User: Here is the target, a bacterial acyl carrier protein: MTDLKNELRSLIVEALRLNQPPESIPENNLTATLGLDSINSLELLILVEDHFKIRINDEDLSVALVDSLDVLSNYITGKLLLPSQDSGEAEVGAII

And here is the starting nanobody: QVQLQESGGGLVQAGGSLRLSCAASGSDVSKAWMTWYRQAPGKQREWVATMLIDGKTIYASSVEGRFTLSRDNAKNTVYLQMNSLKPEDTAVYYCNLAEGFTQYWGQGTQVTVSS

Here is the predicted structure of the unmutated complex.
């Protein structure tokens, strides 16, 4: 949990090209504090998908997802525990 | 136009329960992310719980097991059942509705938990 939020802070600094250390990124109110908009939020989420090897569903592209490290980290944890059910990928036939 | 009306706040003794309501108009709660935040005096706004569009709920660790988020689509309303309340749960609770990158806020409802 702490490691996950620290990873997210680093990705935020990278995605937004910030000149501040990752530890300075607050846990909440990120959209107002960091000036997130729809464009740079999508850039951040692409980095998150690549870093964690997850797929974020189109219906989950929400300002609520990027406004809080708590929401974002909980969303990612859920994806890692229940691997993506992407409709465009070959479903792993793990039903045995 | 989207409007959110919170209700159900009040004064309760530690260990007690309250149920908050957030009634929406102008948008469909079943097609949006519905979130509760809270803010105590002198503190930053804190995330409490979120209901995703598919009805899955996620909770802050400080409230998990004590708070339950639910939705009544016929009334276009979400509820936050708060059990085993602690003085540190004292705050103004805000409902948030997010449709893509647009979000709407209620005016908040005060919850005060006395020791």
């Amino acid at each position: 949990m702490t490691d996950l939020k620290n990873e997210l802070r680093s990705l935020i600094v990278e995605a937004l090209r910030l000149n501040q250390p990752p530890e300075s990124i607050p846990e909440n109110n990120l959209t107002a504090t960091l000036g997130l908009d729809s464009i740079n939020s999508l850039e951040l989420l692409i980095l998150v998908e690549d870093h964690f090897k997850i797929r974020i569903n189109d219906e989950d592209l929400s300002v609520a997802l990027v406004d809080s490290l708590d929401v974002l980290s909980n969303y990612i944890t859920g994806k890692l525990l229940l691997p993506s059910q992407d409709s465009g990928e070959a479903e792993v036939g793990a039903i045995i | 136009q989207v409007q959110l009306q919170e209700s159900g706040g009040g004064l309760v003794q530690a260990g007690g329960s309250l149920r908050l309501s957030c009634a929406a108009s102008g948008s469909d709660v079943s097609k949006a992310w519905m979130t509760w935040y809270r803010q105590a005096p002198g503190k930053q706004r804190e995330w409490v719980a979120t209901m995703l569009i598919d009805g899955k709920t996620i909770y802050a660790s400080s409230v998990e097991g004590r708070f339950t988020l639910s939705r009544d689509n016929a009334k276009n309303t979400v509820y936050l059942q708060m059990n085993s309340l602690k003085p540190e749960d004292t705050a103004v609770y805000y409902c948030n509705l997010a449709e893509g990158f647009t979000q709407y806020w209620g005016q908040g409802t005060q919850v005060t938990v006395s020791s």

Where do they meet?

Advisor: At a mostly helical site, where the target's V63, A64, L65 and V71 lie among polar and acidic residues. Numbering runs sequentially along each chain, not by an antibody scheme.

In the nanobody's CDR3, F101 rests against the target's S38, S41 and L61 to V63, while G100 and Q103 meet V63. W33 in CDR1 covers the target's D60, S62, A64 and L65, and I58 in CDR2 meets V71 and N74. From the framework, W47 lies against the target's D70 and V71, and R45 pairs with N29 and D67.

The structures and binding effects described here may be plausible, but all are computed, not measured.

User: What does the mutation F101→S do to the nanobody?

Advisor: Predicted affinity decreases sharply. The phenylalanine ring lies between the target's S38 and S41 on one side and L61, S62 and V63 on the other. Serine is probably too small and polar to fill that space, and the candidate cannot be placed reliably on the target.

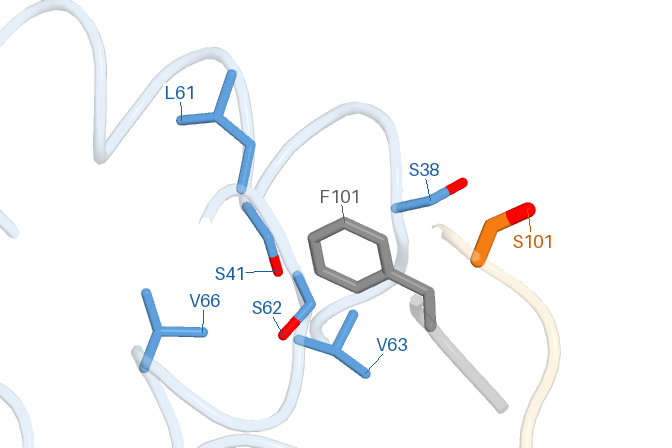
F101→S near the target's S38, S41 and L61 to V63, with the old side chain gray, the new one orange and target residues blue. These views use one predicted model apiece and draw its polar contacts as dashes; some don't hold up in repeat predictions, and the text doesn't count them.

User: What about G100→T/F101→L/T102→K, all in CDR3?

Advisor: This candidate underperforms badly in silico. It alters the glycine whose backbone hydrogen-bonds to the backbone of the target's V63, removes the neighboring ring, and adds a charge at a position with no steady contact. No dependable complex emerges, and the mutations cannot be judged separately.

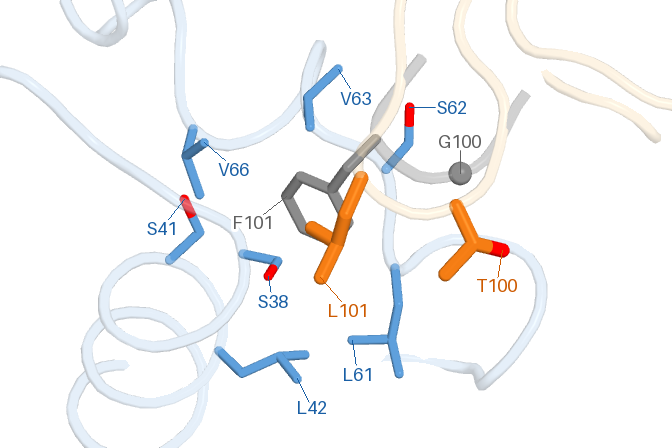
G100→T and F101→L beside the target's S38, S41, L42 and L61 to V63.

User: And F101→T?

Advisor: It is expected to be a much weaker binder. Threonine has one more methyl group than serine, but likely still covers little of the surface the ring occupies by the target's L61 and V63. Its binding mode is unresolved.

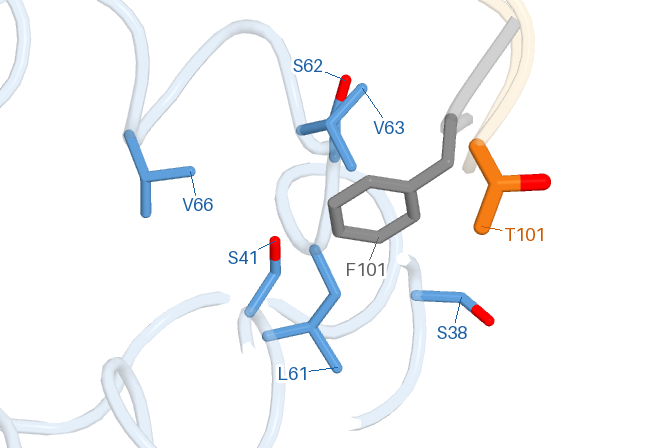
F101→T with the target's S38, S41, L61, S62, V63 and V66.

User: How does F101→Y fare?

Advisor: It is expected to reduce affinity, though less severely than serine or threonine. Tyrosine keeps the ring, but its hydroxyl may be hard to accommodate in a partly nonpolar pocket. That is an inference, since the model settles on no clear arrangement.

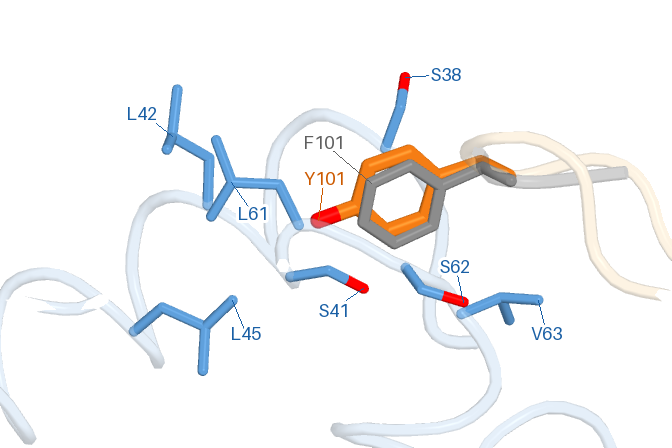
F101→Y among the target's S38, S41, L42, L45 and L61 to V63.

User: What happens with Y59→H in CDR2?

Advisor: Predicted affinity is essentially unchanged. The tyrosine has no steady contact, and histidine only grazes the target's N74, so the position seems peripheral. The starting sequence remains the working design.

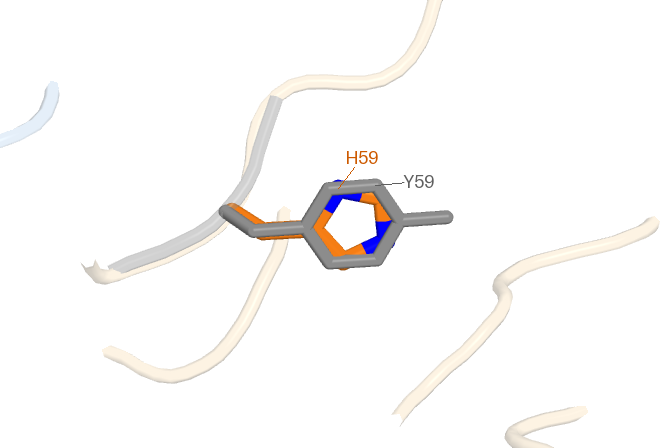
Y59→H, with no target residue close enough to be drawn.

User: And I58→Y/G100→I/F101→I?

Advisor: Predicted affinity decreases steeply. A large ring replaces the isoleucine against the target's V71 and N74, while two branched side chains replace the glycine and phenylalanine by V63. Any of these could spoil the fit, and the candidate has no well-defined position on the target.

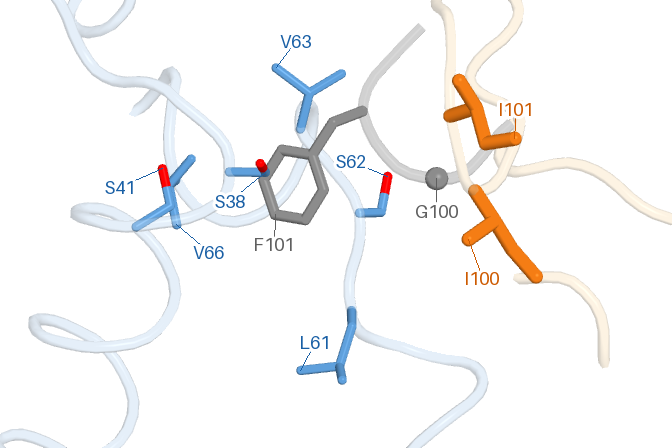
G100→I and F101→I near the target's S38, S41 and L61 to V63, with the variant laid onto the working design's pose.

User: What does G100→M do?

Advisor: The candidate underperforms in silico, with no trustworthy bound structure. Glycine brings the loop close enough for a backbone hydrogen bond with the target's V63. A side chain here may crowd that approach or disfavor a backbone shape that glycine adopts easily.

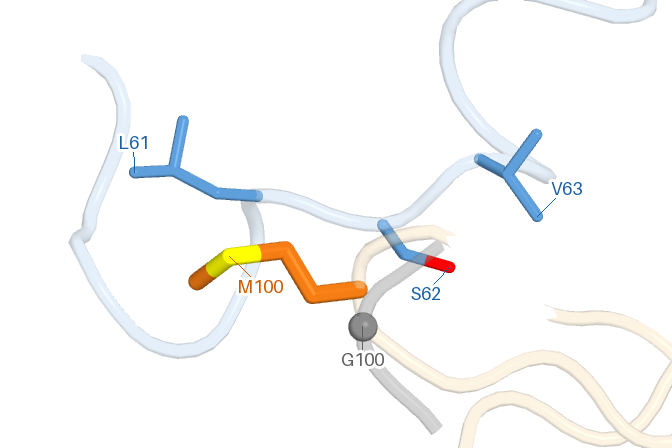
G100→M beside the target's L61, S62 and V63.

User: How about W33→R/G100→A/F101→S?

Advisor: It is expected to be a weaker binder. Arginine could in principle pair with the target's D60, but it replaces a broad ring that also covers S62, A64 and L65, and both CDR3 contacts change too. The placement is uncertain, so contacts cannot explain why the loss is milder than with F101→S alone.

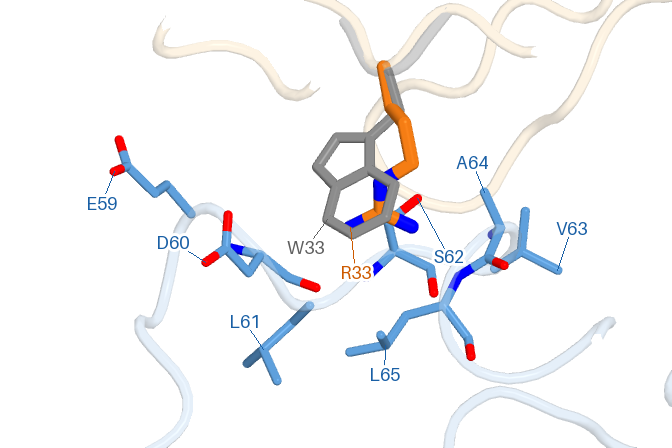
W33→R near the target's E59 to L65, with the variant laid onto the working design's pose.

User: And F101→L by itself?

Advisor: It is expected to reduce affinity greatly, and no convincing complex forms in the model. Leucine is hydrophobic but smaller than phenylalanine and not flat. The pocket between the target's S41 and V63 therefore seems to need a ring's size and shape as well as a nonpolar surface.

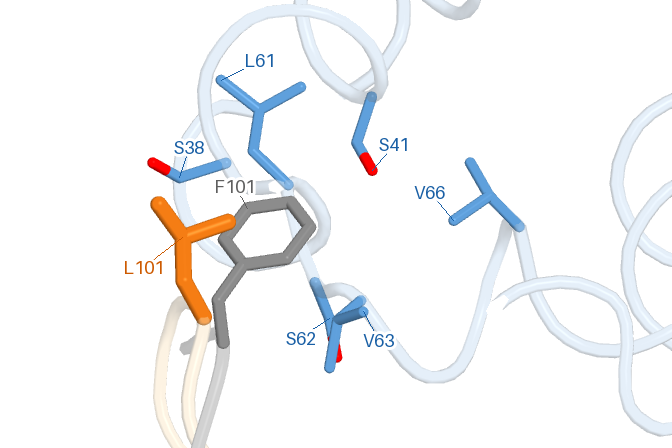
F101→L with the target's S38, S41, L61, S62, V63 and V66.

User: What does T50→L in CDR2 do?

Advisor: Predicted affinity decreases by a wide margin. Threonine only brushes the target's V71, yet leucine leaves the docking unresolved. Perhaps a longer side chain crowds the interface or its nanobody neighbors, but the light original contact does not explain so large a loss.

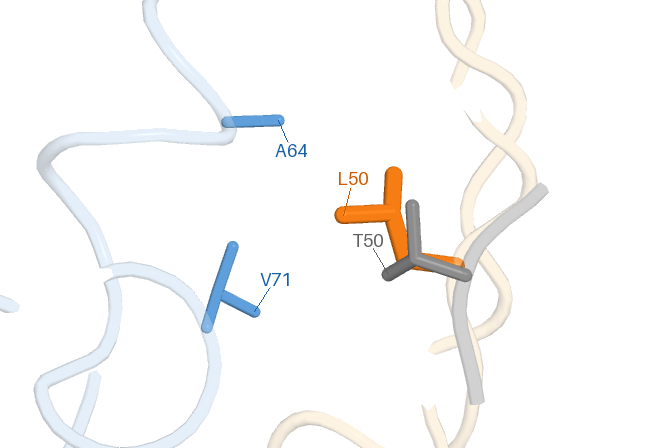
T50→L near the target's A64 and V71.

User: And T35→V/I53→T/K56→I, across CDR1 and CDR2?

Advisor: It performs about the same in silico and is not kept. Valine skims the target's A64 as threonine does, while faint contacts from position 53 to E59 and from 56 to G78 disappear. The nanobody's W33 gains a hydrogen bond to D60 but loses contact with S62, and R45 gains a backbone hydrogen bond to N29. These shifts appear to be minor or to cancel.

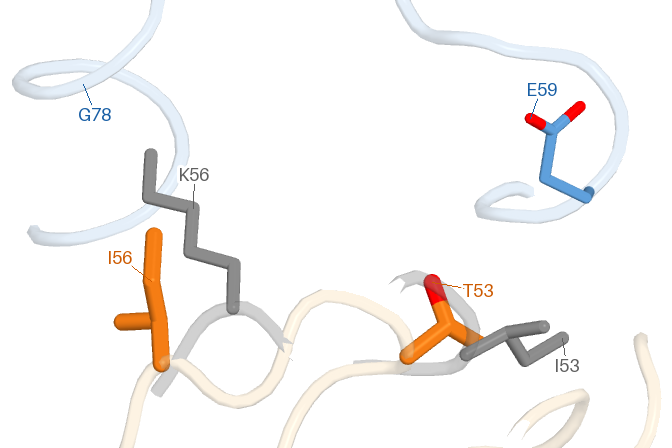
I53→T and K56→I with the target's E59 and G78.

User: What about L52→F in CDR2?

Advisor: Predicted affinity increases substantially, and this becomes the working design. Leucine just reaches the target's Y75, whereas phenylalanine sits firmly against both V71 and Y75. A larger, flat side chain plausibly suits this aliphatic and aromatic patch.

Its neighbors also settle in: the nanobody's T50 now presses against the target's V71, W47 reaches N28, and K56 hydrogen-bonds to N74.

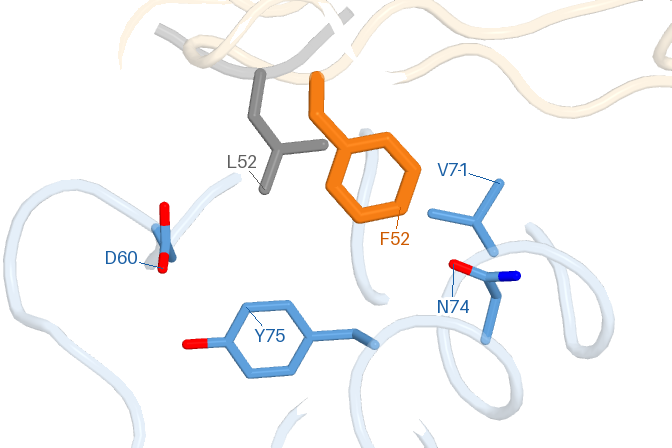
L52→F with the target's D60, V71, N74 and Y75.

User: On that background, what does T50→V/I53→Y/K56→Q do?

Advisor: It underperforms the working design heavily in silico. It changes the threonine against the target's V71, puts a bulky ring where isoleucine skims E59, and replaces the lysine bonded to N74. With three mutations and no reliable pose, the cause stays open.

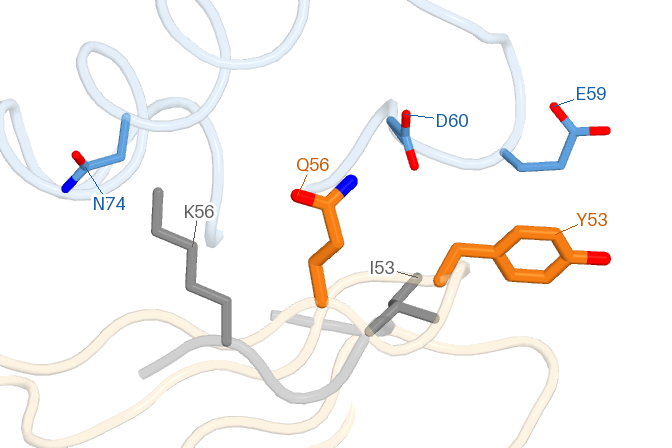
I53→Y and K56→Q near the target's E59, D60 and N74.

User: And F101→W?

Advisor: This candidate is expected to be a weaker binder. Tryptophan meets the same target residues as phenylalanine does in the working design: S38, S41, L42, L61, S62 and V63. Elsewhere, however, the nanobody loses the contacts of W47 with N28, T50 with V71 and K56 with N74. The larger ring seems to fit locally but, in this background, may shift the rest of the nanobody.

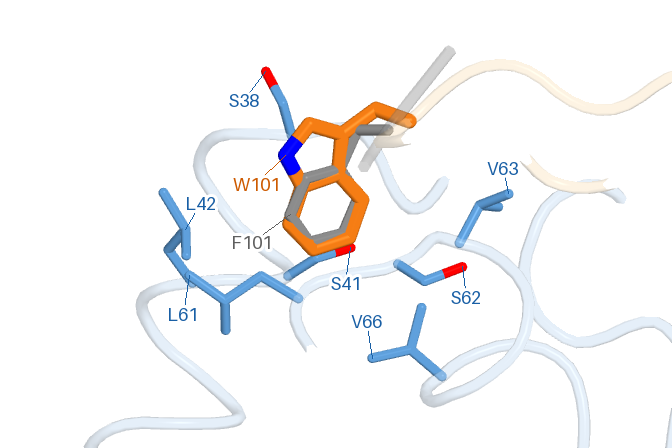
F101→W among the target's S38, S41, L42, L61 to V63 and V66.

User: How does F52→I/A98→Y/Q103→M fare?

Advisor: It is expected to reduce affinity drastically. It removes the ring against the target's V71 and Y75, adds bulk where alanine lies close to S62, V63 and A64, and replaces the glutamine against V63. Lost packing and crowding are both plausible, but the model gives no firm structure to distinguish them.

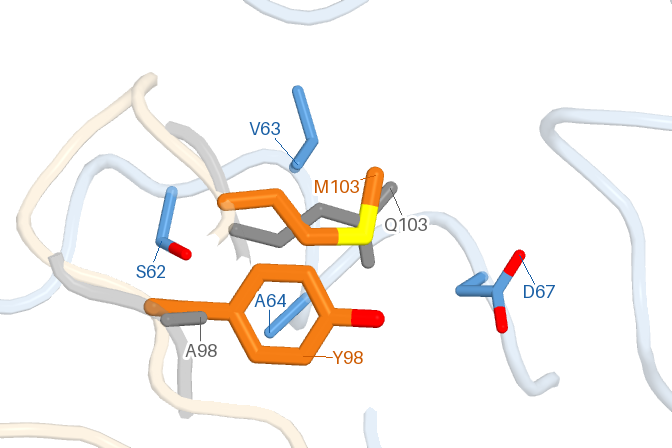
A98→Y and Q103→M beside the target's S62, V63, A64 and D67.

User: What about G100→L?

Advisor: Predicted affinity decreases sharply. In the working design, the glycine backbone hydrogen-bonds to both S62 and V63 of the target, and with leucine the binding mode becomes uncertain. Together with the methionine result, this suggests there is little room for a bulky side chain.

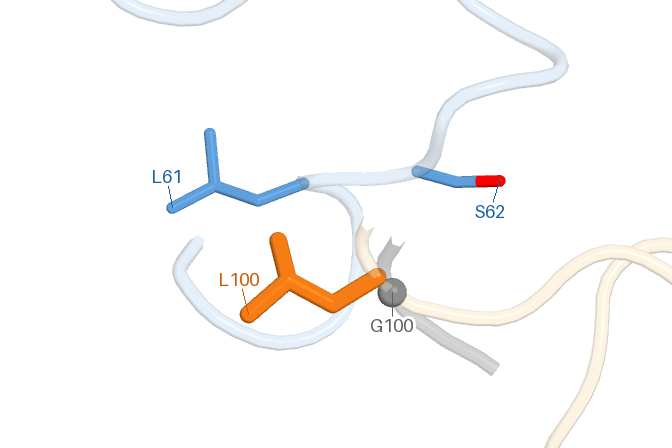
G100→L next to the target's L61 and S62.

User: And K56→N?

Advisor: It is expected to be a far weaker binder, with no secure placement. Asparagine can form hydrogen bonds, but may be too short to reach the target's N74 as lysine does. The earlier candidate containing K56→I shows little change, but its background lacks that bond, so lysine's value may depend on F52.

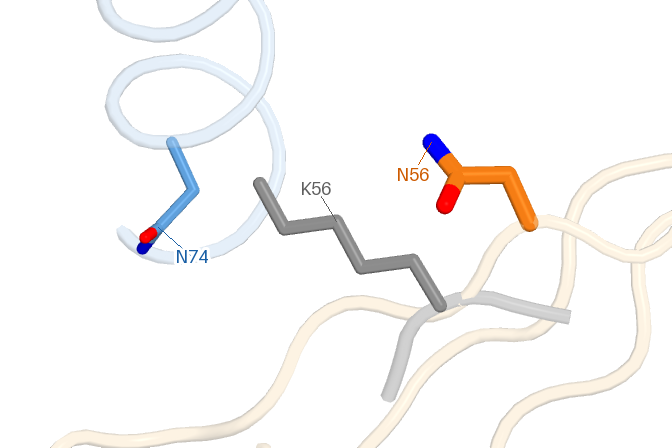
K56→N with the target's N74.

User: What does I58→V do?

Advisor: It outperforms the working design in silico and takes its place. Isoleucine lies against the target's V71 and N74, while valine, one carbon smaller, lies against D70 and N74. The nanobody's W33 also loses a contact with V71. Less bulk may let this helix sit more comfortably, though the contacts alone do not account for the gain.

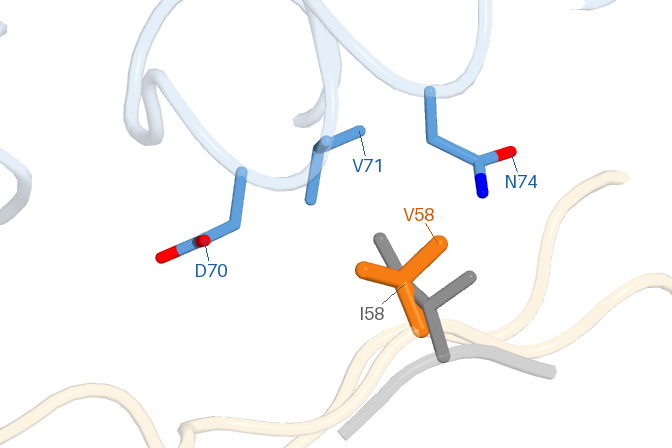
I58→V with the target's D70, V71 and N74.

User: And A32→S/D54→N/F101→W?

Advisor: This combination is expected to enhance affinity and is carried forward. Positions 32 and 54 have no steady target contact before or after. Tryptophan keeps the phenylalanine's partners, from the target's S38 to V63, and the nanobody's W33 regains V71.

Since F101→W alone underperforms before V58 is present, its effect may depend on the background, or the other mutations may supply the gain. D54→N removes a negative charge, which could help against an acidic target, but no candidate isolates it.

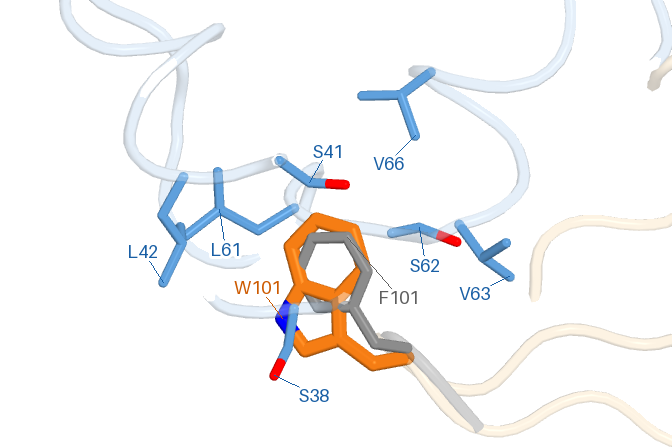
F101→W with the target's S38, S41, L42, L61 to V63 and V66.

User: Which design is best overall?

Advisor: The one carrying A32→S/L52→F/D54→N/I58→V/F101→W. It has a confidently modelled interface and is expected to be a much stronger binder than the starting nanobody.

Its sequence is: QVQLQESGGGLVQAGGSLRLSCAASGSDVSKSWMTWYRQAPGKQREWVATMFINGKTVYASSVEGRFTLSRDNAKNTVYLQMNSLKPEDTAVYYCNLAEGWTQYWGQGTQVTVSS

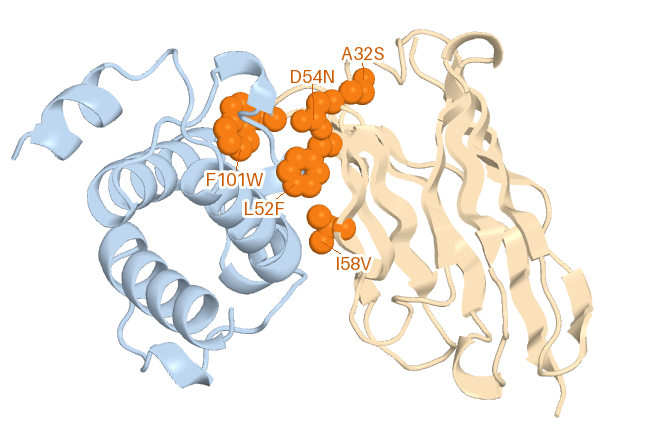
The whole final complex, with the target pale blue, the nanobody pale orange and side chains that differ from the start as orange spheres.

User: What does this target want from a binder?

Advisor: The predictions favor aromatic rings at two patches. Nanobody position 101 fills the pocket formed by the target's S38, S41, L42 and L61 to V63, with phenylalanine or, depending on context, tryptophan. Phenylalanine at 52 covers the target's V71 and Y75 and gives the clearest single gain.

They also favor glycine at 100 for backbone bonds to the target's S62 and V63, a compact threonine at 50 by V71, valine at 58 by D70 and N74, and, alongside F52, lysine at 56 to reach N74. The nanobody's W33, W47 and Q103 add packing, and Y37 and R45 hydrogen-bond to the target's D67 and N29, though none of these five is mutated alone.

The predictions argue against small or aliphatic residues or tyrosine at 101, bulk at 100, leucine at 50, and shortening lysine 56 once it bonds to the target's N74.